Antibody recognition of a heavy-metal-associated domain

A cysteine on a loop just ahead of a helix marked the centre of the site. It belonged to the target, a heavy-metal-associated domain-containing protein from Actinomycetes, and was the first cysteine of the CxxC motif that such domains typically use to hold metal ions.

Target sequence: MSADYSVSGLTCGSCAGRVSSAIGALDGVNDVQIALVPGGTSTVSVTSSQPISQASVRDAVEKAGYQLTTA

Starting antibody Fv: VH: EVQLEESGPELVRPGTSVKISCKASGYTSTVDILGWVKQRPGHGFEWIGDIVLANGNTTNNEKFRGKAILTADTSSSTAYMQLSSLTSEDSAVYFCARDAGTPESFYYWGQGTSVTVSS VL: DIVLTQAAFSNPVTLGASASISCRSSKSLVDSNGNTFLYWYLQKPGQSPQLLIYQASNRYSGAPDRFSGSGSGTDFTLRISRVEAEDVGVYYCAQHSDDSVTFGGGTKLEIK

Predicted structure:
Amino acid sequence: MSADYSVSGLTCGSCAGRVSSAIGALDGVNDVQIALVPGGTSTVSVTSSQPISQASVRDAVEKAGYQLTTA
Amino acid sequence: EVQLEESGPELVRPGTSVKISCKASGYTSTVDILGWVKQRPGHGFEWIGDIVLANGNTTNNEKFRGKAILTADTSSSTAYMQLSSLTSEDSAVYFCARDAGTPESFYYWGQGTSVTVSS
Amino acid sequence: DIVLTQAAFSNPVTLGASASISCRSSKSLVDSNGNTFLYWYLQKPGQSPQLLIYQASNRYSGAPDRFSGSGSGTDFTLRISRVEAEDVGVYYCAQHSDDSVTFGGGTKLEIK
Repeated sequence: MSADYSVSGLTCGSCAGRVSSAIGALDGVNDVQIALVPGGTSTVSVTSSQPISQASVRDAVEKAGYQLTTA
Repeated sequence: EVQLEESGPELVRPGTSVKISCKASGYTSTVDILGWVKQRPGHGFEWIGDIVLANGNTTNNEKFRGKAILTADTSSSTAYMQLSSLTSEDSAVYFCARDAGTPESFYYWGQGTSVTVSS
Repeated sequence: DIVLTQAAFSNPVTLGASASISCRSSKSLVDSNGNTFLYWYLQKPGQSPQLLIYQASNRYSGAPDRFSGSGSGTDFTLRISRVEAEDVGVYYCAQHSDDSVTFGGGTKLEIK
């Protein structure tokens, strides 16, 4: 299953890699793809074998140093 | 205005450790990441890693595993780098640089800390 | 790791002439969204690096307007129109396209 999230403040590929790694470490996550908008709002697409809570994704993003901005 | 103040020069002996600092002051954004970069004559720049000031989470260049340890004191907005088991190859200028979440990425660099390892 | 290659010296230029500095990447620096993560820095003698160009072609607001960047996926050029004495230093390209950050070896600008 897939879900999209919005993340603000990503600036470069290494920043995106940090976020994708943090989300990828959550149980059940199979793939993380990022449509990077440097300095703006980037879209993070998560493919998982089981439902992943928005709270878990938010925690992973914030631990990486960024902010989840989904409504 | 954003400023990065790095600690002063270090003259140290081989086999010892040194801890240097980078203090961020001025405007604080929601993204506040400090990177560490090594510059030796003839070797250019090498990225060591970076640290999230708000929570101390690090991203590290594997080449520096066991050599450099990054920490932060969030209350003082200060990042630290400890270099261990020093050899002459660790003699360098070490810069901190700030990524505040803008498209420029690491646009502001500290003045550098000179570390000299001599026998 | 992505290797960035620069010549150690530019061809010497006279004051007021144009200079070009090249950077070649071992791997494309373009992501799936079309962003190019190539940056140019100048380190003047005795100073820390200062940003000139971000994302291959965007001039940093603190950099003089005579600096411009161009290039595609693996081949990049920094151009300096009307070179001034204050432009002396070493020019580095850097890439932030994956979870590592790497720098070119630097190109020293010489004025004859």

All structures and effects described here were computed, and none was checked by experiment. Antibody residues carry the prefix HC (heavy chain) or LC (light chain), and unprefixed residues belong to the target. Numbering runs sequentially along each chain and follows no antibody scheme. Each round began from the parent, the best design up to that point.

Round 1 combined HC S105->F, LC N33->D and LC D99->G. LC N33 had hydrogen-bonded to the backbone of L36, while HC S105 grazed T11 and C12, and LC D99 grazed S14. The predicted effect was strongly negative. No reliable complex emerged, so the cause was uncertain, although aspartate lacks the hydrogen-bond donor that asparagine can offer a backbone carbonyl.

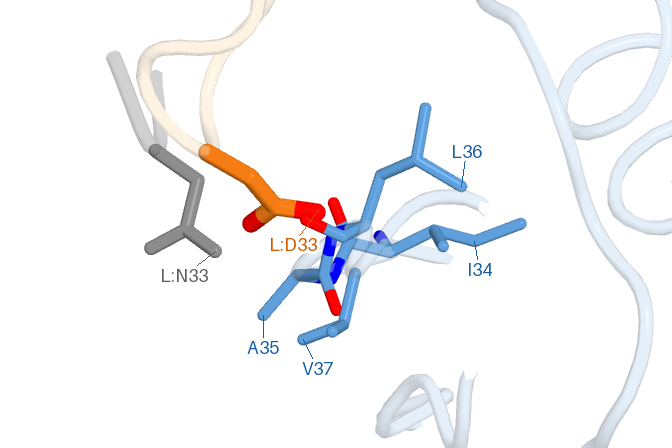
LC N33->D overlaid on the parent's pose near I34 to V37, with the old side chain gray, the new one orange and target residues blue. Dashes in these pictures mark polar contacts in a single prediction; some don't hold up in repeat predictions, and the text doesn't count them.

Round 2 introduced HC T59->W and LC N33->Y, replacing residues that had hydrogen-bonded to R18 and the L36 backbone, respectively. The pair was predicted to be helpful and was carried forward. HC W59 lay against R18 and A64, LC Y33 covered I34 and A35, and HC D50 added packing to its salt bridge with R18. Broad rings suit both the flat end of an arginine and small nonpolar patches, so added burial probably outweighed the lost bonds, though neither replacement was tested alone.

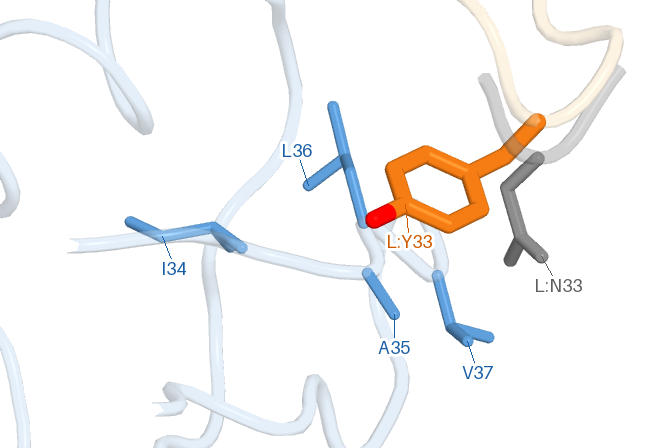
LC N33->Y beside target I34, A35, L36 and V37.

In round 3, HC V31->T, HC P103->I and LC F37->M altered packing residues. HC V31 had rested on Y66, HC P103 on P38 and G39, and LC F37 on C12, G13 and L36. The set was predicted to be very harmful, and the antibody could not be placed with confidence. Losing a rigid ring over the cysteine loop, or the proline's restraint on CDR-H3, may have spoiled the fit.

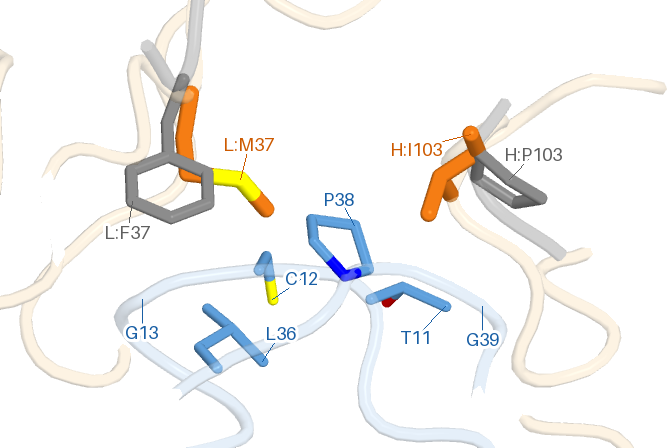
LC F37->M and HC P103->I overlaid on the parent's pose near C12, G13, L36, P38 and G39.

Round 4 tried HC D99->T, HC P103->A and LC Y39->D. HC D99 had hydrogen-bonded to T11, HC P103 had met P38 and G39, and LC Y39 had brushed T11 and C12. A large negative effect was predicted. With no dependable pose to inspect, a broken T11 bond or a poorly solvated new charge remained only possible explanations.

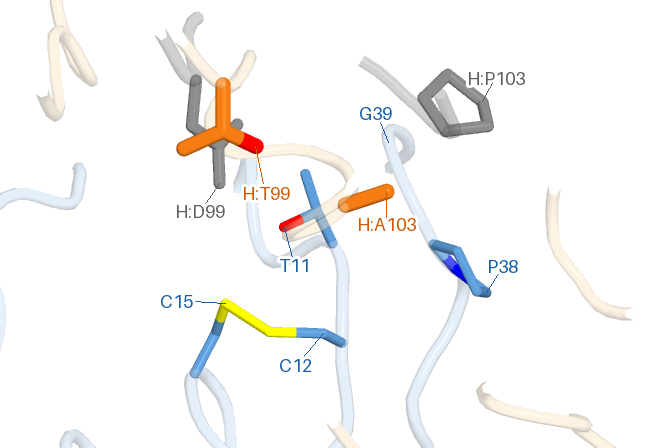
HC P103->A and HC D99->T overlaid on the parent's pose near T11, C12, P38 and G39.

Round 5 brought HC F106->E, LC N35->Y and LC S100->P. LC N35 had bonded to the L36 backbone and leaned on P38, LC S100 had skimmed S14, and HC F106 had made no lasting contact. The predicted effect was positive, and this design became the parent. LC Y35 kept both of the asparagine's interactions and also packed against L36, while the other new residues stayed off the target. Elsewhere, HC S105 gained a bond to the T11 backbone and HC N55 lost its bond to the K63 backbone. Tyrosine's pairing of a ring with a hydroxyl plausibly suited this nonpolar loop, but its companions may have acted indirectly.

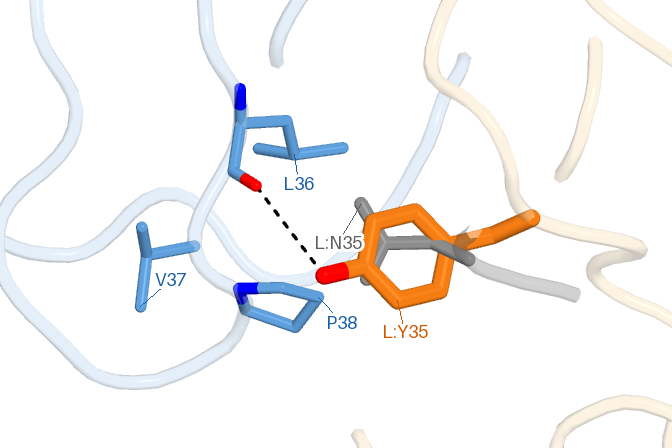
LC N35->Y beside target L36, V37 and P38.

Round 6 joined the reversions LC Y33->N and LC Y35->N with LC H96->M. The tyrosines had together covered G13, A16, I34, L36 and P38, and LC H96 had packed against C12 while its backbone bonded to those of G13 and S14. This was predicted to be harmful. Both asparagines bonded to the L36 backbone and methionine preserved the histidine's contacts, which suggested that lost aromatic packing was the main cost.

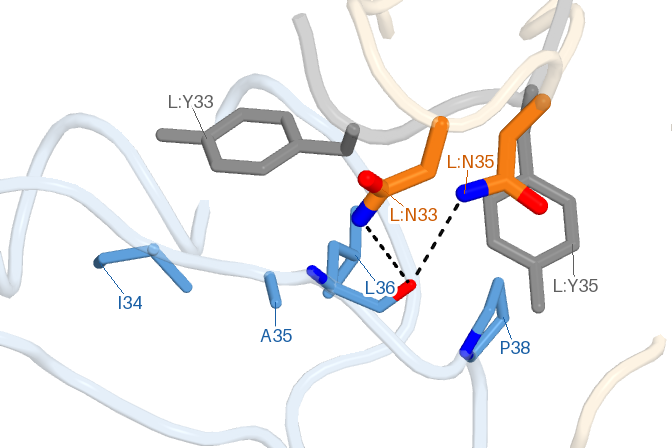
LC Y33->N and LC Y35->N near I34, A35, L36 and P38, with the parent overlaid on the new pose.

In round 7 the replacements were HC D50->K, at a salt bridge to R18, and HC S105->Y, at a hydrogen bond to the T11 backbone. Their predicted effect was negative. Lysine still lay along R18 but set one positive charge beside another, and the tyrosine found no stable partner. Repulsion and the missing bond probably both contributed.

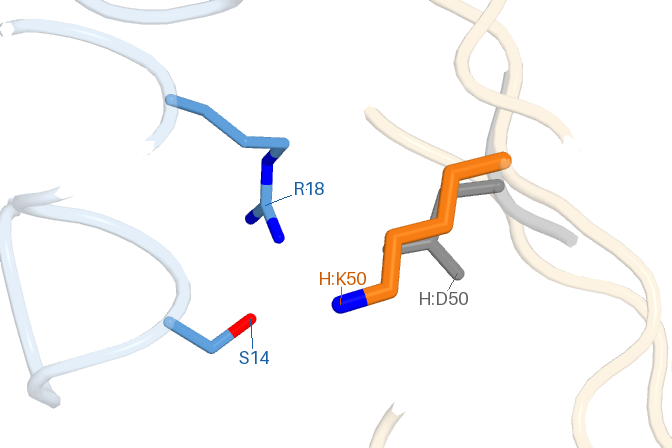
HC D50->K beside target S14 and R18.

Round 8 combined HC S29->A, HC T30->I and HC D50->Q. HC S29 had no regular contact, HC T30 had lightly touched S8, G9, G65 and Y66, and HC D50 had paired with R18. The combination was predicted to be severely harmful and gave no trustworthy pose. Neutralizing a partner of R18 was one likely cost, though CDR-H1 may also have been disturbed.

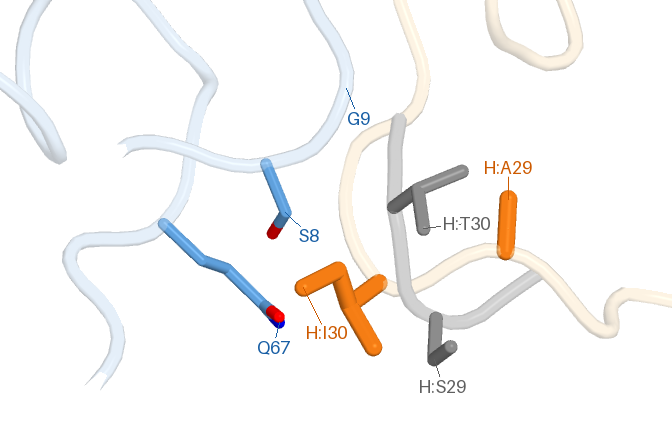
HC T30->I and HC S29->A overlaid on the parent's pose near S8, G9 and Q67.

Round 9 made HC D99->Y, LC H96->R and LC D99->Y. In the parent, HC D99 bonded to T11, LC H96 sat against C12, and LC D99 formed its own salt bridge with R18. A negative effect was predicted. Arginine retained the histidine's contacts, but HC Y99 left T11, LC Y99 merely grazed S14, and LC Y35 lost its bond to L36. Rings apparently could not substitute for short carboxylates with specific polar partners.

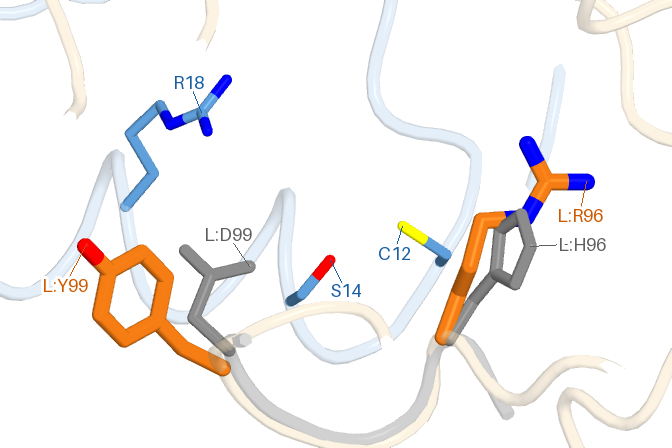
LC H96->R and LC D99->Y beside target C12, S14 and R18.

Round 10 paired HC D99->A, at the T11 contact, with LC Y35->K, at the contact with L36 and P38. The predicted effect was sharply negative, and no convincing complex was obtained. Alanine has no polar side chain to offer T11 and lysine is a poor cover for leucine and proline, so either could have been responsible.

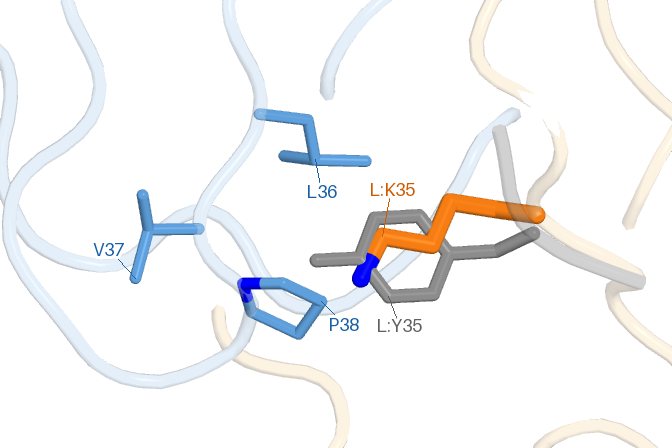
LC Y35->K overlaid on the parent's pose near L36, V37 and P38.

Round 11 introduced HC D32->P, HC G101->N and LC D98->E. The old residues had made only glancing contacts, HC D32 with G65, HC G101 with T11 and G39, and LC D98 with S14. Together the replacements were predicted to be helpful, and all passed into the parent. HC N101 hydrogen-bonded to the G9 backbone, while HC P32 stood clear and LC E98 still only brushed S14. LC S97 and LC D99 gained bonds to S14, although HC S105 lost its bond to the T11 backbone. An amide reaching where glycine could not was a plausible benefit, but it could not be separated from the other changes.

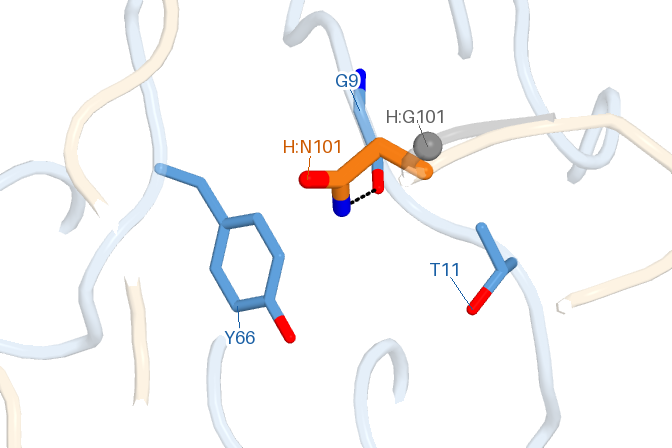
HC G101->N beside target G9, T11 and Y66.

Round 12 tested HC Y107->W, which had no persistent contact, and LC H96->L, which had engaged C12, G13 and S14. The pair was predicted to be harmless but brought no clear gain, so the parent stayed. Tryptophan remained off the target and leucine reproduced the histidine's contacts, presumably because the hydrogen bonds came from the main chain and either side chain could cover C12.

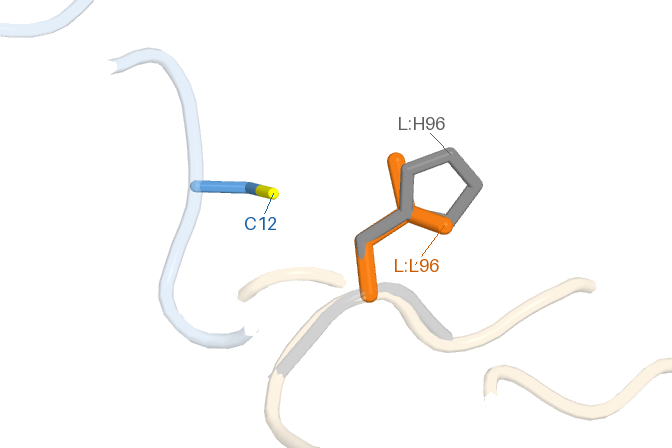
LC H96->L beside target C12.

Round 13 comprised HC I33->V, HC D50->E and LC V101->F. HC I33 had packed against G65 and Y66, HC D50 had paired with R18, and LC V101 had skimmed S14. These were predicted to be very harmful. Glutamate kept the salt bridge and phenylalanine met S14, but valine scarcely reached G65, and the bonds from HC D99 to T11 and HC N101 to G9 disappeared. Changes in side-chain size may have shifted the target away from CDR-H3.

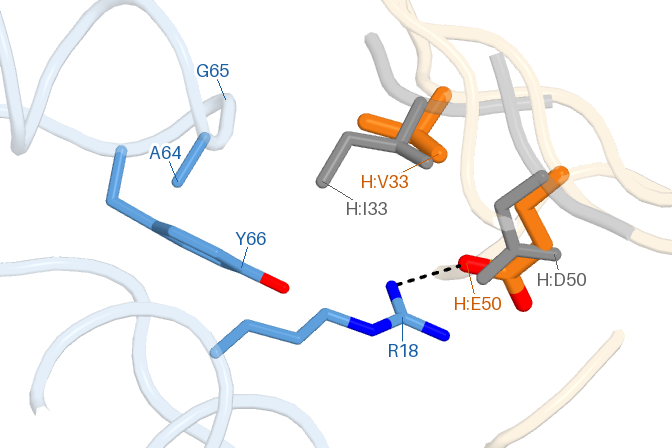
HC I33->V and HC D50->E beside target R18, A64, G65 and Y66.

In round 14 came HC N101->G, LC Y39->H and LC D99->Q. HC N101 had bonded to G9, LC Y39 had grazed T11 and C12, and LC D99 had held both S14 and R18. The predicted effect was negative. Glycine gave up the G9 bond, histidine made no lasting contact, and glutamine packed against S14 and R18 with a hydrogen bond in place of the salt bridge. Weaker polar anchoring at both sites was the likely reason.

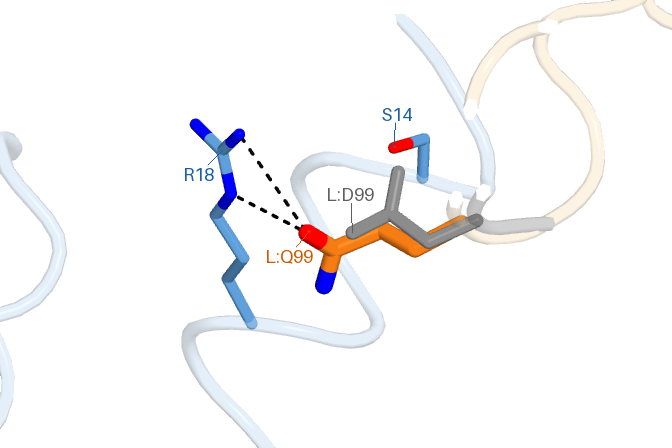
LC D99->Q beside target S14 and R18.

Round 15 applied HC W59->Q and LC Y35->I to rings that had covered R18 and A64, and L36 and P38, respectively. A strongly negative effect was predicted. Glutamine retained only R18 and isoleucine only P38, while CDR-H3 lost the bonds from HC N101 to G9 and HC S105 to T11. The rings may therefore have helped position the target as well as bury its surface.

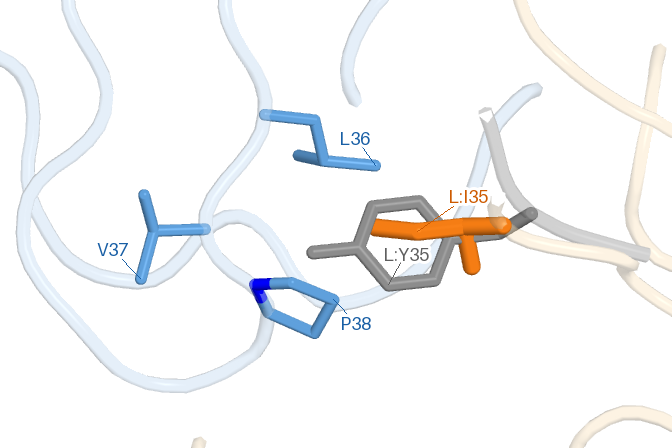
LC Y35->I beside target L36, V37 and P38.

Round 16 combined HC D50->S, LC Y35->F and LC D99->N. Both aspartates had formed salt bridges with R18, and the tyrosine had bonded to the L36 backbone. The set was predicted to be highly harmful. Serine hydrogen-bonded to R18, asparagine engaged only S14, and phenylalanine kept the packing without the bond. HC D99 abandoned T11 for R18, and the G9 bond was lost. The arginine, deprived of its counter-charges, may have drawn that aspartate away from its usual partner.

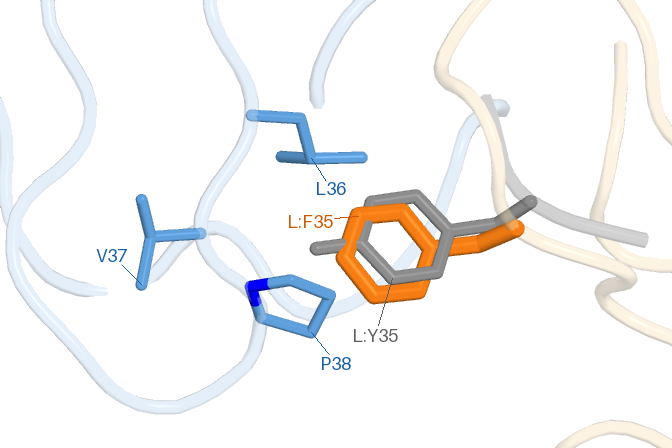
LC Y35->F beside target L36, V37 and P38.

Round 17 made HC I33->Q, LC F37->Q and LC D99->Q. HC I33 had covered G65 and Y66, LC F37 had spanned T11, C12, G13, L36 and P38, and LC D99 had held S14 and R18. The predicted effect was large and negative. HC Q33 hydrogen-bonded to R18 and Y66, and LC Q99 to R18, but LC Q37 packed only against C12, and HC D99 and HC N101 lost their bonds. The new polar contacts apparently did not repay the lost packing and charge.

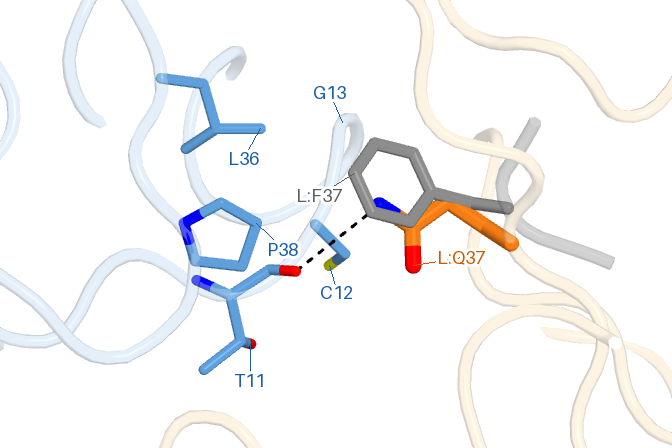
LC F37->Q beside target T11, C12, G13, L36 and P38.

Round 18 tried HC V31->G with HC Y107->W and LC H96->L. HC V31 by then only brushed G65 and Q67, HC Y107 lay off the target, and LC H96 engaged C12, G13 and S14. The replacements were predicted to be harmless, with essentially no change, and were not kept. Leucine again preserved the contacts, while glycine and tryptophan made no steady ones, suggesting that the valine had contributed little in this parent.

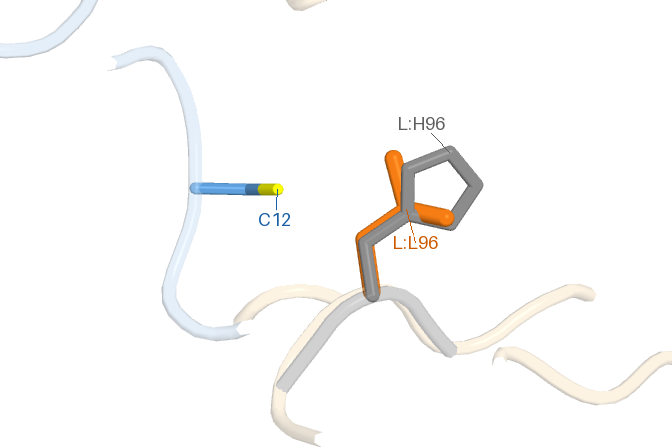
LC H96->L next to target C12.

The best design was that of round 11, predicted to be far better than the start and modelled with a confident interface. It carried HC D32->P, HC T59->W, HC G101->N, HC F106->E, LC N33->Y, LC N35->Y, LC D98->E and LC S100->P.

Final design: VH: EVQLEESGPELVRPGTSVKISCKASGYTSTVPILGWVKQRPGHGFEWIGDIVLANGNTWNNEKFRGKAILTADTSSSTAYMQLSSLTSEDSAVYFCARDANTPESEYYWGQGTSVTVSS VL: DIVLTQAAFSNPVTLGASASISCRSSKSLVDSYGYTFLYWYLQKPGQSPQLLIYQASNRYSGAPDRFSGSGSGTDFTLRISRVEAEDVGVYYCAQHSEDPVTFGGGTKLEIK

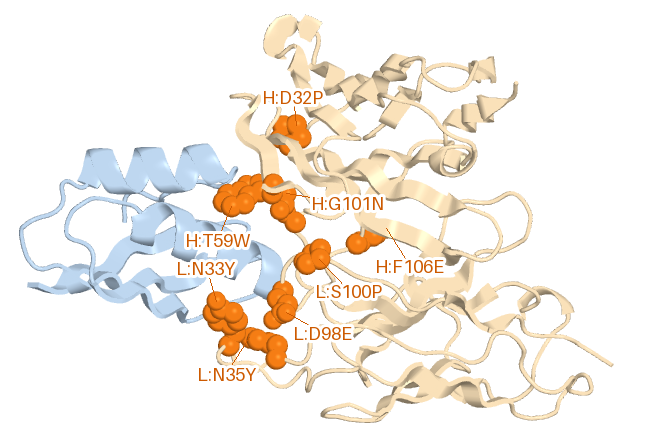
The whole final complex, with the target pale blue, the antibody pale orange and side chains that differ from the start as orange spheres.

Because replacements always came in groups, the preferences of single positions remained inferences. The predictions favored aromatic cover over the cysteine loop and the stretch from L36 to P38, supplied by LC Y33, LC F37 and LC Y35, the last also bonding to the target backbone. Around R18 they favored short acidic side chains, HC D50 and LC D99, beside the broad ring of HC W59. They also favored small polar partners for T11 and the G9 backbone, namely HC D99, HC S105 and HC N101, and the nonpolar HC I33 against G65 and Y66.

Leucine was tolerated at LC 96, as were the changes tried with it at the peripheral HC 31 and HC 107. The predictions disfavored designs that neutralized or reversed the charges facing R18, exchanged the contacting rings for non-aromatic side chains, replaced HC D99 or HC P103, or loosened the hold of CDR-H3 on G9 and T11.